Researcher: A glycine with its backbone open to hydrogen bonding lies amid the binding site on this target, a ferrous iron transporter FeoA-like domain-containing protein from Bacillota. The binder is a nanobody.

The target sequence is MANKPLPLSNLAVGTKGKVESILIDGLLRRRLLDLGVVPGSVIEVVRVSPNGDPTAYLIKGALIGLRENEAKHILVHPI

The starting nanobody is EVQLVESGGGLVQPGGSLTLSCAASGFTVSDAIMAWYRQAPGKKRELVAGIINGNYTYYMDSVKGRFTISRDNAKNSVYLQMNSLRAEDTAVYYCAAWPYSDVGRLYWGQGTLVTVSS

The predicted pose of the binder on its target:
């Protein structure tokens, strides 16, 4: 019944997710918060690298890279 | 220390062309997402183009077919070729980098002004 969020790393290229929670700690958490990545933010999956890591995301108008072990801790609802 | 230095901005007539350059130091451009952003007076900074590992490129819709981002690993530089320029392309253009090795920090250059005017 409750819609469970998915790890951002599970979204397919070309799709979007709305952030529910950010479970990353440390300096990367600070960087994401400084970019305005908060619950309610929309993230688009732009490109998986040829090696599978890192993936490029469009977040709040910025193009950034996140590794799977980072992106899996950002929970989103597909939209 | 990471530094990004843009150059190549200037005054150009509509329909003209300019090439912007971004020289990077403190990291290798092939190990980062490199991008160009622009900010027109009174507007938010917006992503224009990006180049990602494996030479994958991304463009905002309004510049597709007119702008080309490229990378020269030997010179550790990124370029934006701007063709068929329009007045709406007038802005300060910023080079930006997201190095993969460096905790995902976003770095910015100082910007170079492009003015498209008759």
């Amino acid at each position: 019944m409750a819609n469970k969020p998915l790890p951002l790393s599970n979204l397919a290229v070309g799709t979007k997710g709305k952030v529910e929670s950010i479970l990353i700690d440390g300096l990367l958490r600070r960087r994401l918060l400084d970019l305005g990545v908060v619950p309610g933010s929309v993230i688009e999956v732009v490109r998986v690298s040829p090696n599978g890591d890192p993936t490029a995301y469009l977040i709040k108008g910025a193009l950034i890279g996140l590794r799977e072990n980072e992106a899996k801790h950002i929970l989103v609802h597909p939209i | 220390e990471v530094q990004l230095v843009e150059s190549g901005g200037g005054l150009v007539q509509p329909g003209g062309s300019l090439t912007l350059s971004c020289a990077a130091s403190g990291f290798t451009v092939s190990d980062a997402i490199m991008a160009w952003y622009r900010q027109a007076p009174g507007k938010k900074r917006e992503l224009v183009a990006g180049i990602i590992n494996g030479n994958y490129t991304y463009y905002m819709d309004s510049v597709k077919g007119r702008f080309t981002i490229s990378r020269d690993n030997a010179k550790n530089s990124v370029y934006l070729q701007m063709n068929s320029l329009r007045a709406e392309d007038t802005a300060v253009y910023y080079c930006a980098a997201w190095p993969y090795s460096d905790v995902g920090r976003l770095y910015w250059g100082q910007g170079t002004l492009v003015t498209v005017s008759s």

How do they meet?

Modeller: That glycine, target Gly65, follows Leu63 and Ile64 on a strand. The nanobody's CDR1, CDR3 and framework cover this strand, while CDR2 reaches target Arg47 and CDR3 also meets target Arg31, on a helix. Numbering is sequential along each chain, not by an antibody scheme. All structures and binding effects here are computed, not measured.

Researcher: Does I33N/N53H favour binding or disfavour it?

Modeller: It strongly disfavours it in the prediction, so the start remains the parent. In CDR1, Ile33 rests on target Ala56, Leu63 and Ile64, and in CDR2, Asn53 hydrogen-bonds to target Ser49. The mutant cannot be placed reliably. A polar asparagine may suit that hydrophobic patch poorly, but either mutation could be responsible.

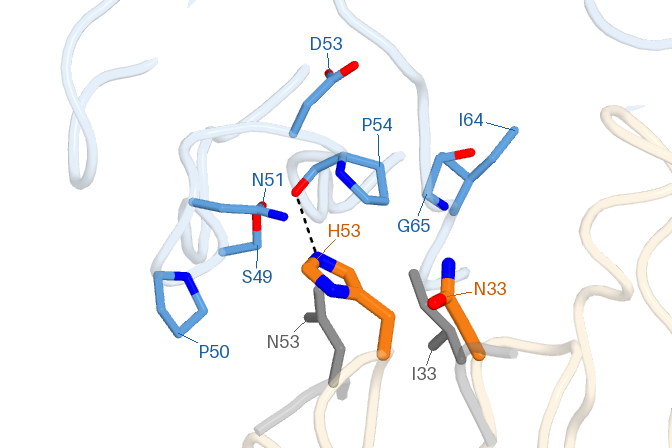
I33N/N53H near target Ser49 and Ile64, with old side chains gray, new ones orange and target residues blue. Throughout, dashed lines are the polar contacts of just the one model drawn; the description keeps to bonds found in a majority of the models.

Researcher: How would N53D/W98S change the interaction?

Modeller: It should strengthen it, and this design becomes the parent. Asp53 trades the bond to target Ser49 for a salt bridge with target Arg47 and contact with Pro50. In CDR3, Ser98 gives up tryptophan's packing against target Leu35 and Ile64 but still bonds to the Gly65 backbone. Binder Asp102 also gains a salt bridge to target Arg31, perhaps because the smaller serine lets the loop resettle. Neither mutation can be credited alone.

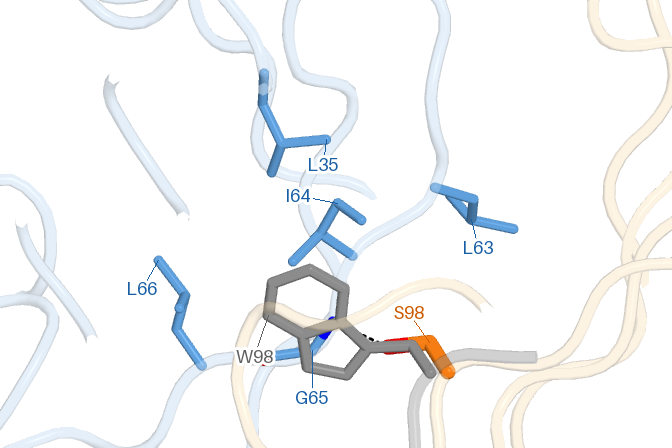
W98S beside target Leu35, Ile64 and Gly65.

Researcher: Should I worry that V103P might wreck binding?

Modeller: No, it is predicted to enhance it, and it is carried forward. Like valine, this CDR3 proline touches target Glu70 and makes a backbone hydrogen bond to target Arg31, though it loses contact with target Leu66. The contacts don't explain the gain; proline may help set the loop's shape.

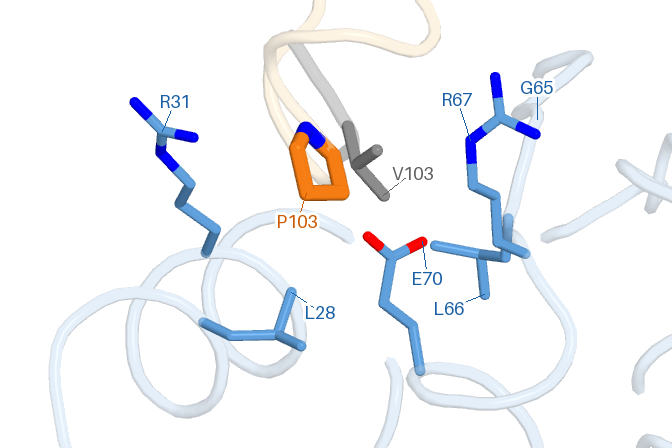
V103P beside target Arg31, Leu66 and Glu70.

Researcher: Does D53H/S98W improve binding?

Modeller: No, predicted binding worsens, so the parent stays. His53 lies against target Ser49 and Pro50, without the salt bridge to Arg47, and binder Ile52 and Tyr56 lose contacts too. Trp98 recovers its packing against target Leu35 and Ile64, which apparently cannot make up for a loosened CDR2.

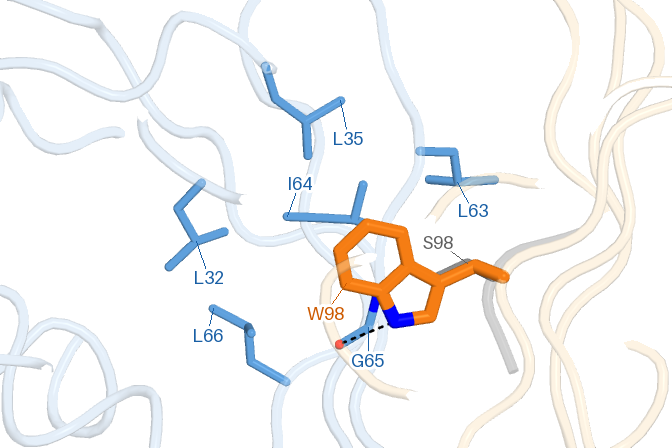
S98W beside target Leu35, Ile64 and Gly65.

Researcher: Does D53H/D102R help binding or hinder it?

Modeller: It is predicted to hinder it greatly, and is dropped. Both binder aspartates lose their salt bridges. His53 again sits by target Ser49 and Pro50, while Arg102 only grazes target Arg31, whose positive charge probably repels it.

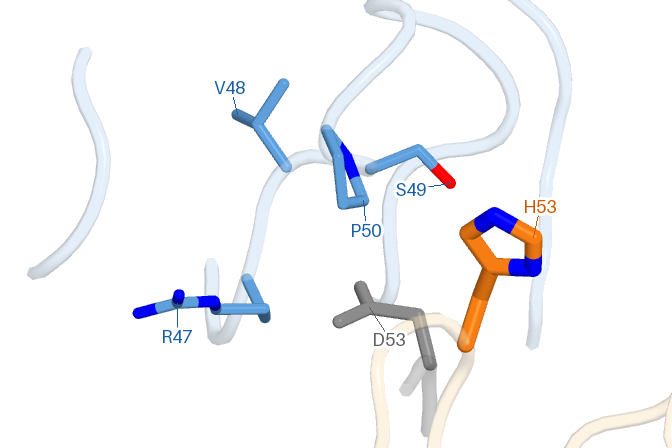
D53H beside target Arg47, Ser49 and Pro50.

Researcher: What would Y100F/P103G do to the interaction?

Modeller: Little change is expected, and the parent is kept. In CDR3, Phe100 retains tyrosine's contact with target Pro54, loses the one with Gly65 and adds a backbone hydrogen bond to target Arg67. Gly103 leaves target Glu70 but keeps the backbone bond to Arg31. The hydroxyl and proline ring seem dispensable together, though opposing effects could cancel.

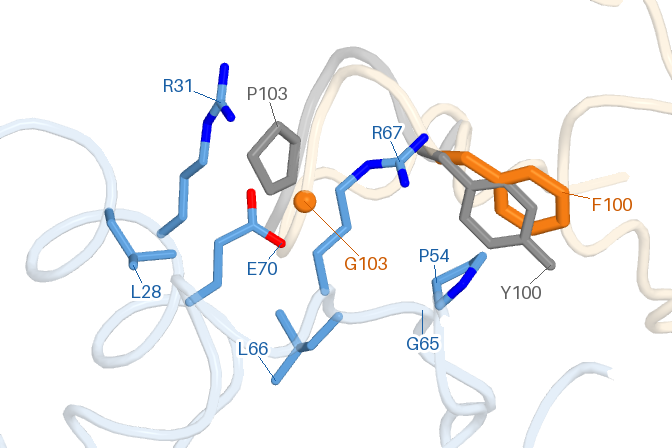
Y100F/P103G among target Arg31, Pro54, Arg67 and Glu70.

Researcher: Should I be concerned about Y100F/D102G?

Modeller: Yes, binding is predicted to worsen sharply, so the parent stands. Phe100 behaves as before, but Gly102 cannot pair with target Arg31. Binder Pro103 also loses its bond to that arginine, and binder Ile33 some packing. Since Y100F is tolerated in the previous design, the missing aspartate is the likelier cause.

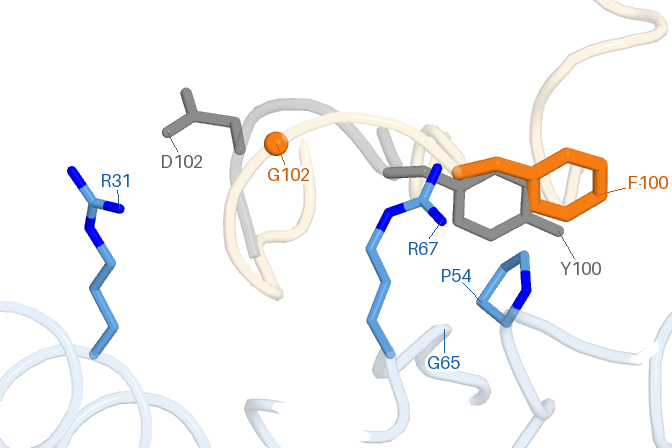
Y100F/D102G near target Arg31, Pro54 and Arg67.

Researcher: Does Y58W improve binding?

Modeller: No, it is modelled as roughly neutral and is not kept. In CDR2, Tyr58 leans on target Leu63, whereas tryptophan only brushes target Val46. Binder Tyr56 loses its hydrogen bond to the Val46 backbone, and binder Asp53 gains contact with target Ser49. This suggests that the packing of Tyr58 is not essential.

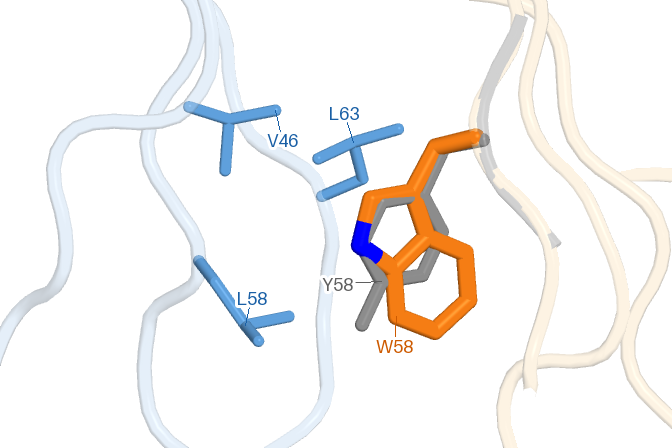
Y58W near target Val46, Leu58 and Leu63.

Researcher: Is D53S/P103A favourable or unfavourable?

Modeller: Unfavourable, by the prediction, and the parent is unchanged. Ser53 hydrogen-bonds to target Ser49 in place of the salt bridge to Arg47, while Ala103 keeps proline's contacts. The lost charge, a looser loop or both could account for it.

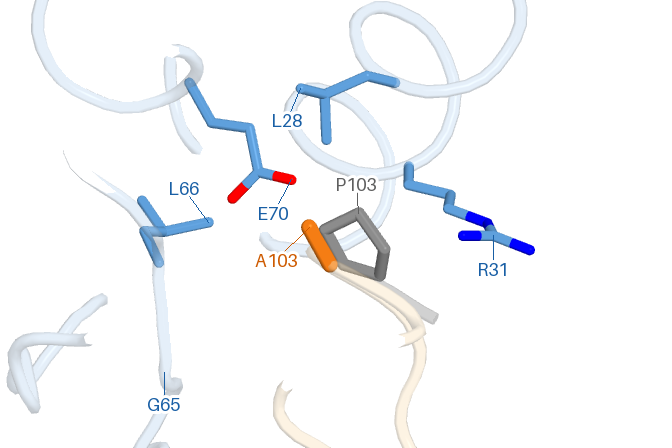
P103A beside target Arg31 and Glu70.

Researcher: How would P103Q alter the interaction?

Modeller: It is expected to weaken it, so proline stays. Glutamine keeps the backbone bond to target Arg31 and swaps contact with target Glu70 for Leu66 and Arg67, hydrogen-bonding to the latter's backbone. Binder Ile33 slips off target Gly65. The new contacts may not repay the cost of ordering a flexible residue.

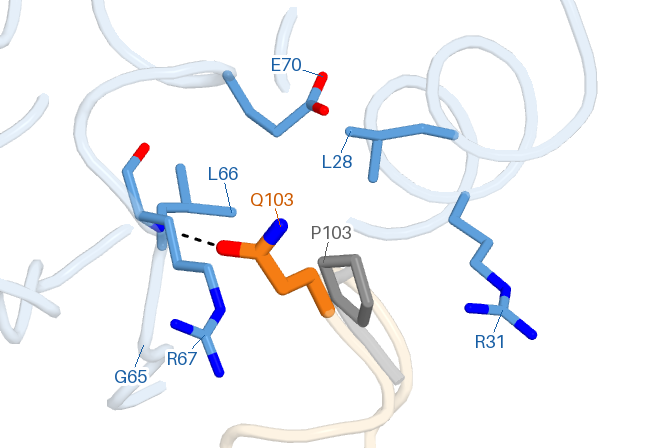
P103Q beside target Arg31, Leu66 and Arg67.

Researcher: I'm worried S98N/G104E might harm binding. Should I be?

Modeller: Yes, a large loss is predicted, and the design is set aside. Asn98 preserves serine's bond to target Gly65. In CDR3, Gly104 scarcely meets the target, but glutamate presses against target Leu28 and Arg31, near the like charge of Glu70. Binder Asp102 loses its salt bridge, so crowding and repulsion may be displacing the loop.

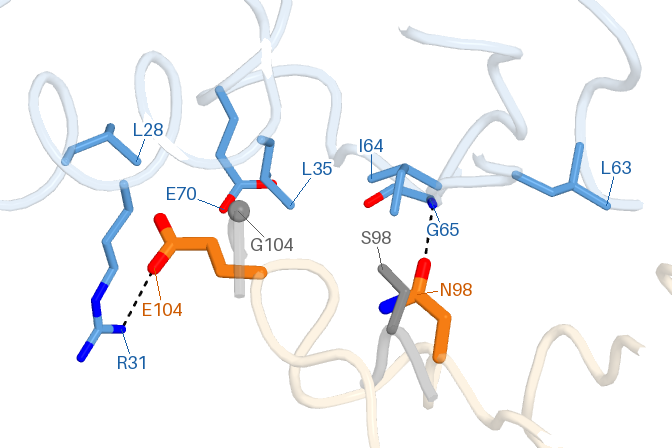
S98N/G104E among target Leu28, Arg31, Gly65 and Glu70.

Researcher: Does I33T/D102Q make binding better?

Modeller: No, computed binding is far worse, and the parent holds. Of isoleucine's contacts with target Ala56, Leu63, Ile64 and Gly65, the smaller, more polar Thr33 keeps only Leu63. Neutral Gln102 hardly reaches target Arg31, and binder Asp53 loses its salt bridge too. Lost packing and lost charge pairing could both contribute.

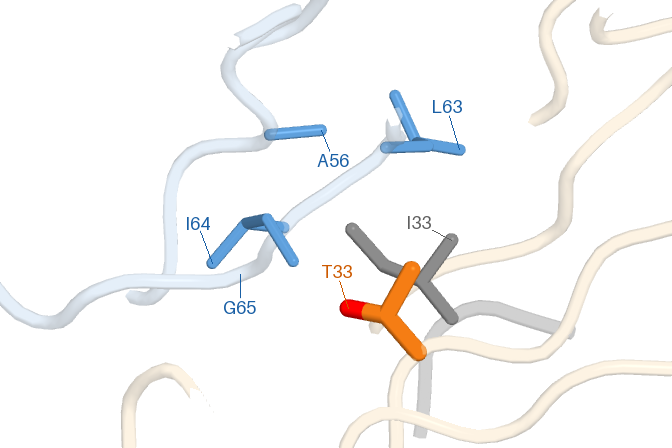
I33T beside target Ala56, Leu63, Ile64 and Gly65.

Researcher: Does P103G/L106Y favour binding or disfavour it?

Modeller: It heavily disfavours predicted binding and is not adopted. In CDR3, Leu106 touches target Ile64; tyrosine adds target Leu35 and a hydrogen bond to the Leu63 backbone. However, binder Gly103 and Asp102 both lose their bonds to target Arg31. Gly103 keeps its bond when paired with Y100F, so the bulky tyrosine may be shifting a more flexible loop.

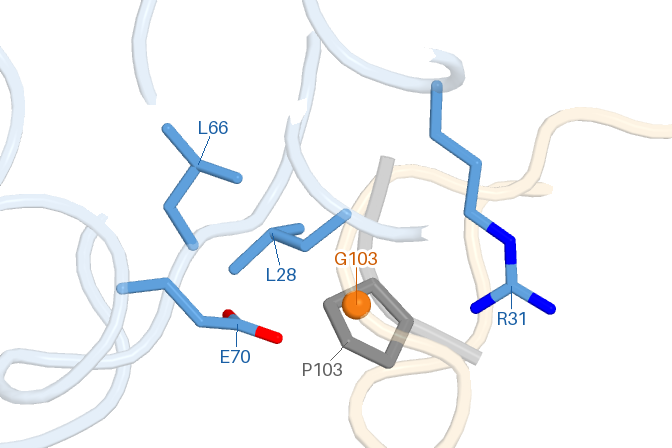
P103G near target Leu28, Arg31 and Glu70.

Researcher: How would P103F/R105Y affect the interaction?

Modeller: It would weaken it in the model, leaving the parent in place. In CDR3, Tyr105 still lies against target Arg31 and removes a close pairing of positive charges. Phe103 touches target Leu28 and Glu70 but forfeits the backbone bond to Arg31, which may outweigh any relief from repulsion.

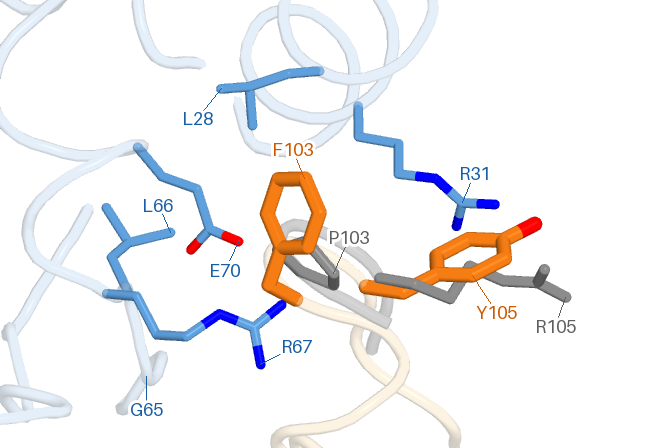
P103F/R105Y near target Leu28, Arg31 and Glu70.

Researcher: Is N55G/Y56D a cause for worry?

Modeller: No, it is predicted to enhance binding, and this design becomes the parent. In CDR2, Asp56 gives up tyrosine's bond to target Val46 and takes over the salt bridge to target Arg47 from binder Asp53. Binder Thr57 adds a backbone hydrogen bond to that arginine. Position 55 has no lasting target contact before or after, though glycine could help the loop turn, so the credit may be shared.

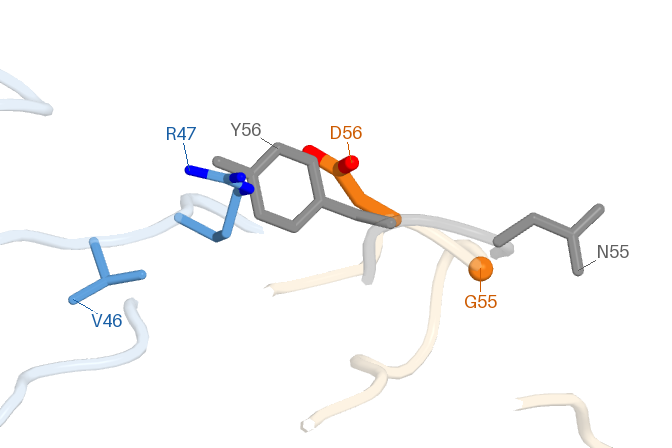
N55G/Y56D near target Val46 and Arg47.

Researcher: Does D56Y/L106M improve binding?

Modeller: No, predicted binding is much worse, and the parent stays. Tyr56 still touches target Arg47, but the salt bridge and binder Thr57's bond disappear. Met106 contacts target Ile64 as leucine does, while binder Ser98 loses its bond to target Gly65. The lost charge is a plausible cause, though methionine may also disturb CDR3.

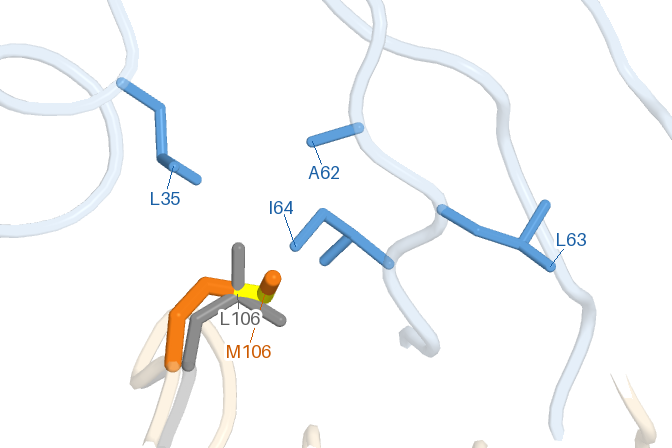
L106M near target Leu35, Leu63 and Ile64.

Researcher: Which design ranks highest overall?

Modeller: The one carrying N53D/N55G/Y56D/W98S/V103P. Its interface is modelled with confidence, and it is predicted to bind far better than the start.

Its sequence is EVQLVESGGGLVQPGGSLTLSCAASGFTVSDAIMAWYRQAPGKKRELVAGIIDGGDTYYMDSVKGRFTISRDNAKNSVYLQMNSLRAEDTAVYYCAASPYSDPGRLYWGQGTLVTVSS

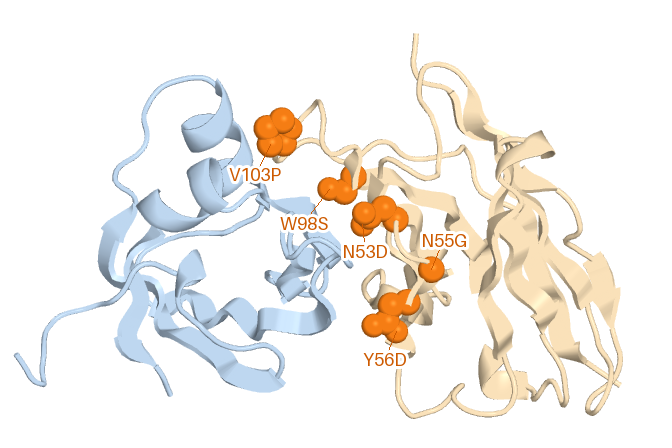
The final complex, with the target pale blue, the binder pale orange and side chains that differ from the start as orange spheres.

Researcher: What does this target want from a binder?

Modeller: The predictions favour an acidic partner for both target Arg31 and target Arg47. Binder Asp102 pairs with the first and Asp56 with the second, supported by backbone hydrogen bonds from Pro103 and Thr57 respectively. Every design that loses the Asp102 salt bridge fares far worse, although none changes that residue alone.

They also favour hydrophobic cover for target Leu63 and Ile64, supplied by binder Ile33, Leu47 and Leu106. Binder Tyr37 and a small Ser98 hydrogen-bond to that strand's backbone, and an aromatic ring at binder position 100 meets target Pro54. At binder position 103, proline ranks above valine and glutamine.

Mostly through paired mutations, the predictions argue against polar residues at binder position 33, loss of the acid at 56 or 102, glutamate at 104 and tyrosine at 106. Extra packing does not appear to pay when it costs the bonds to either arginine.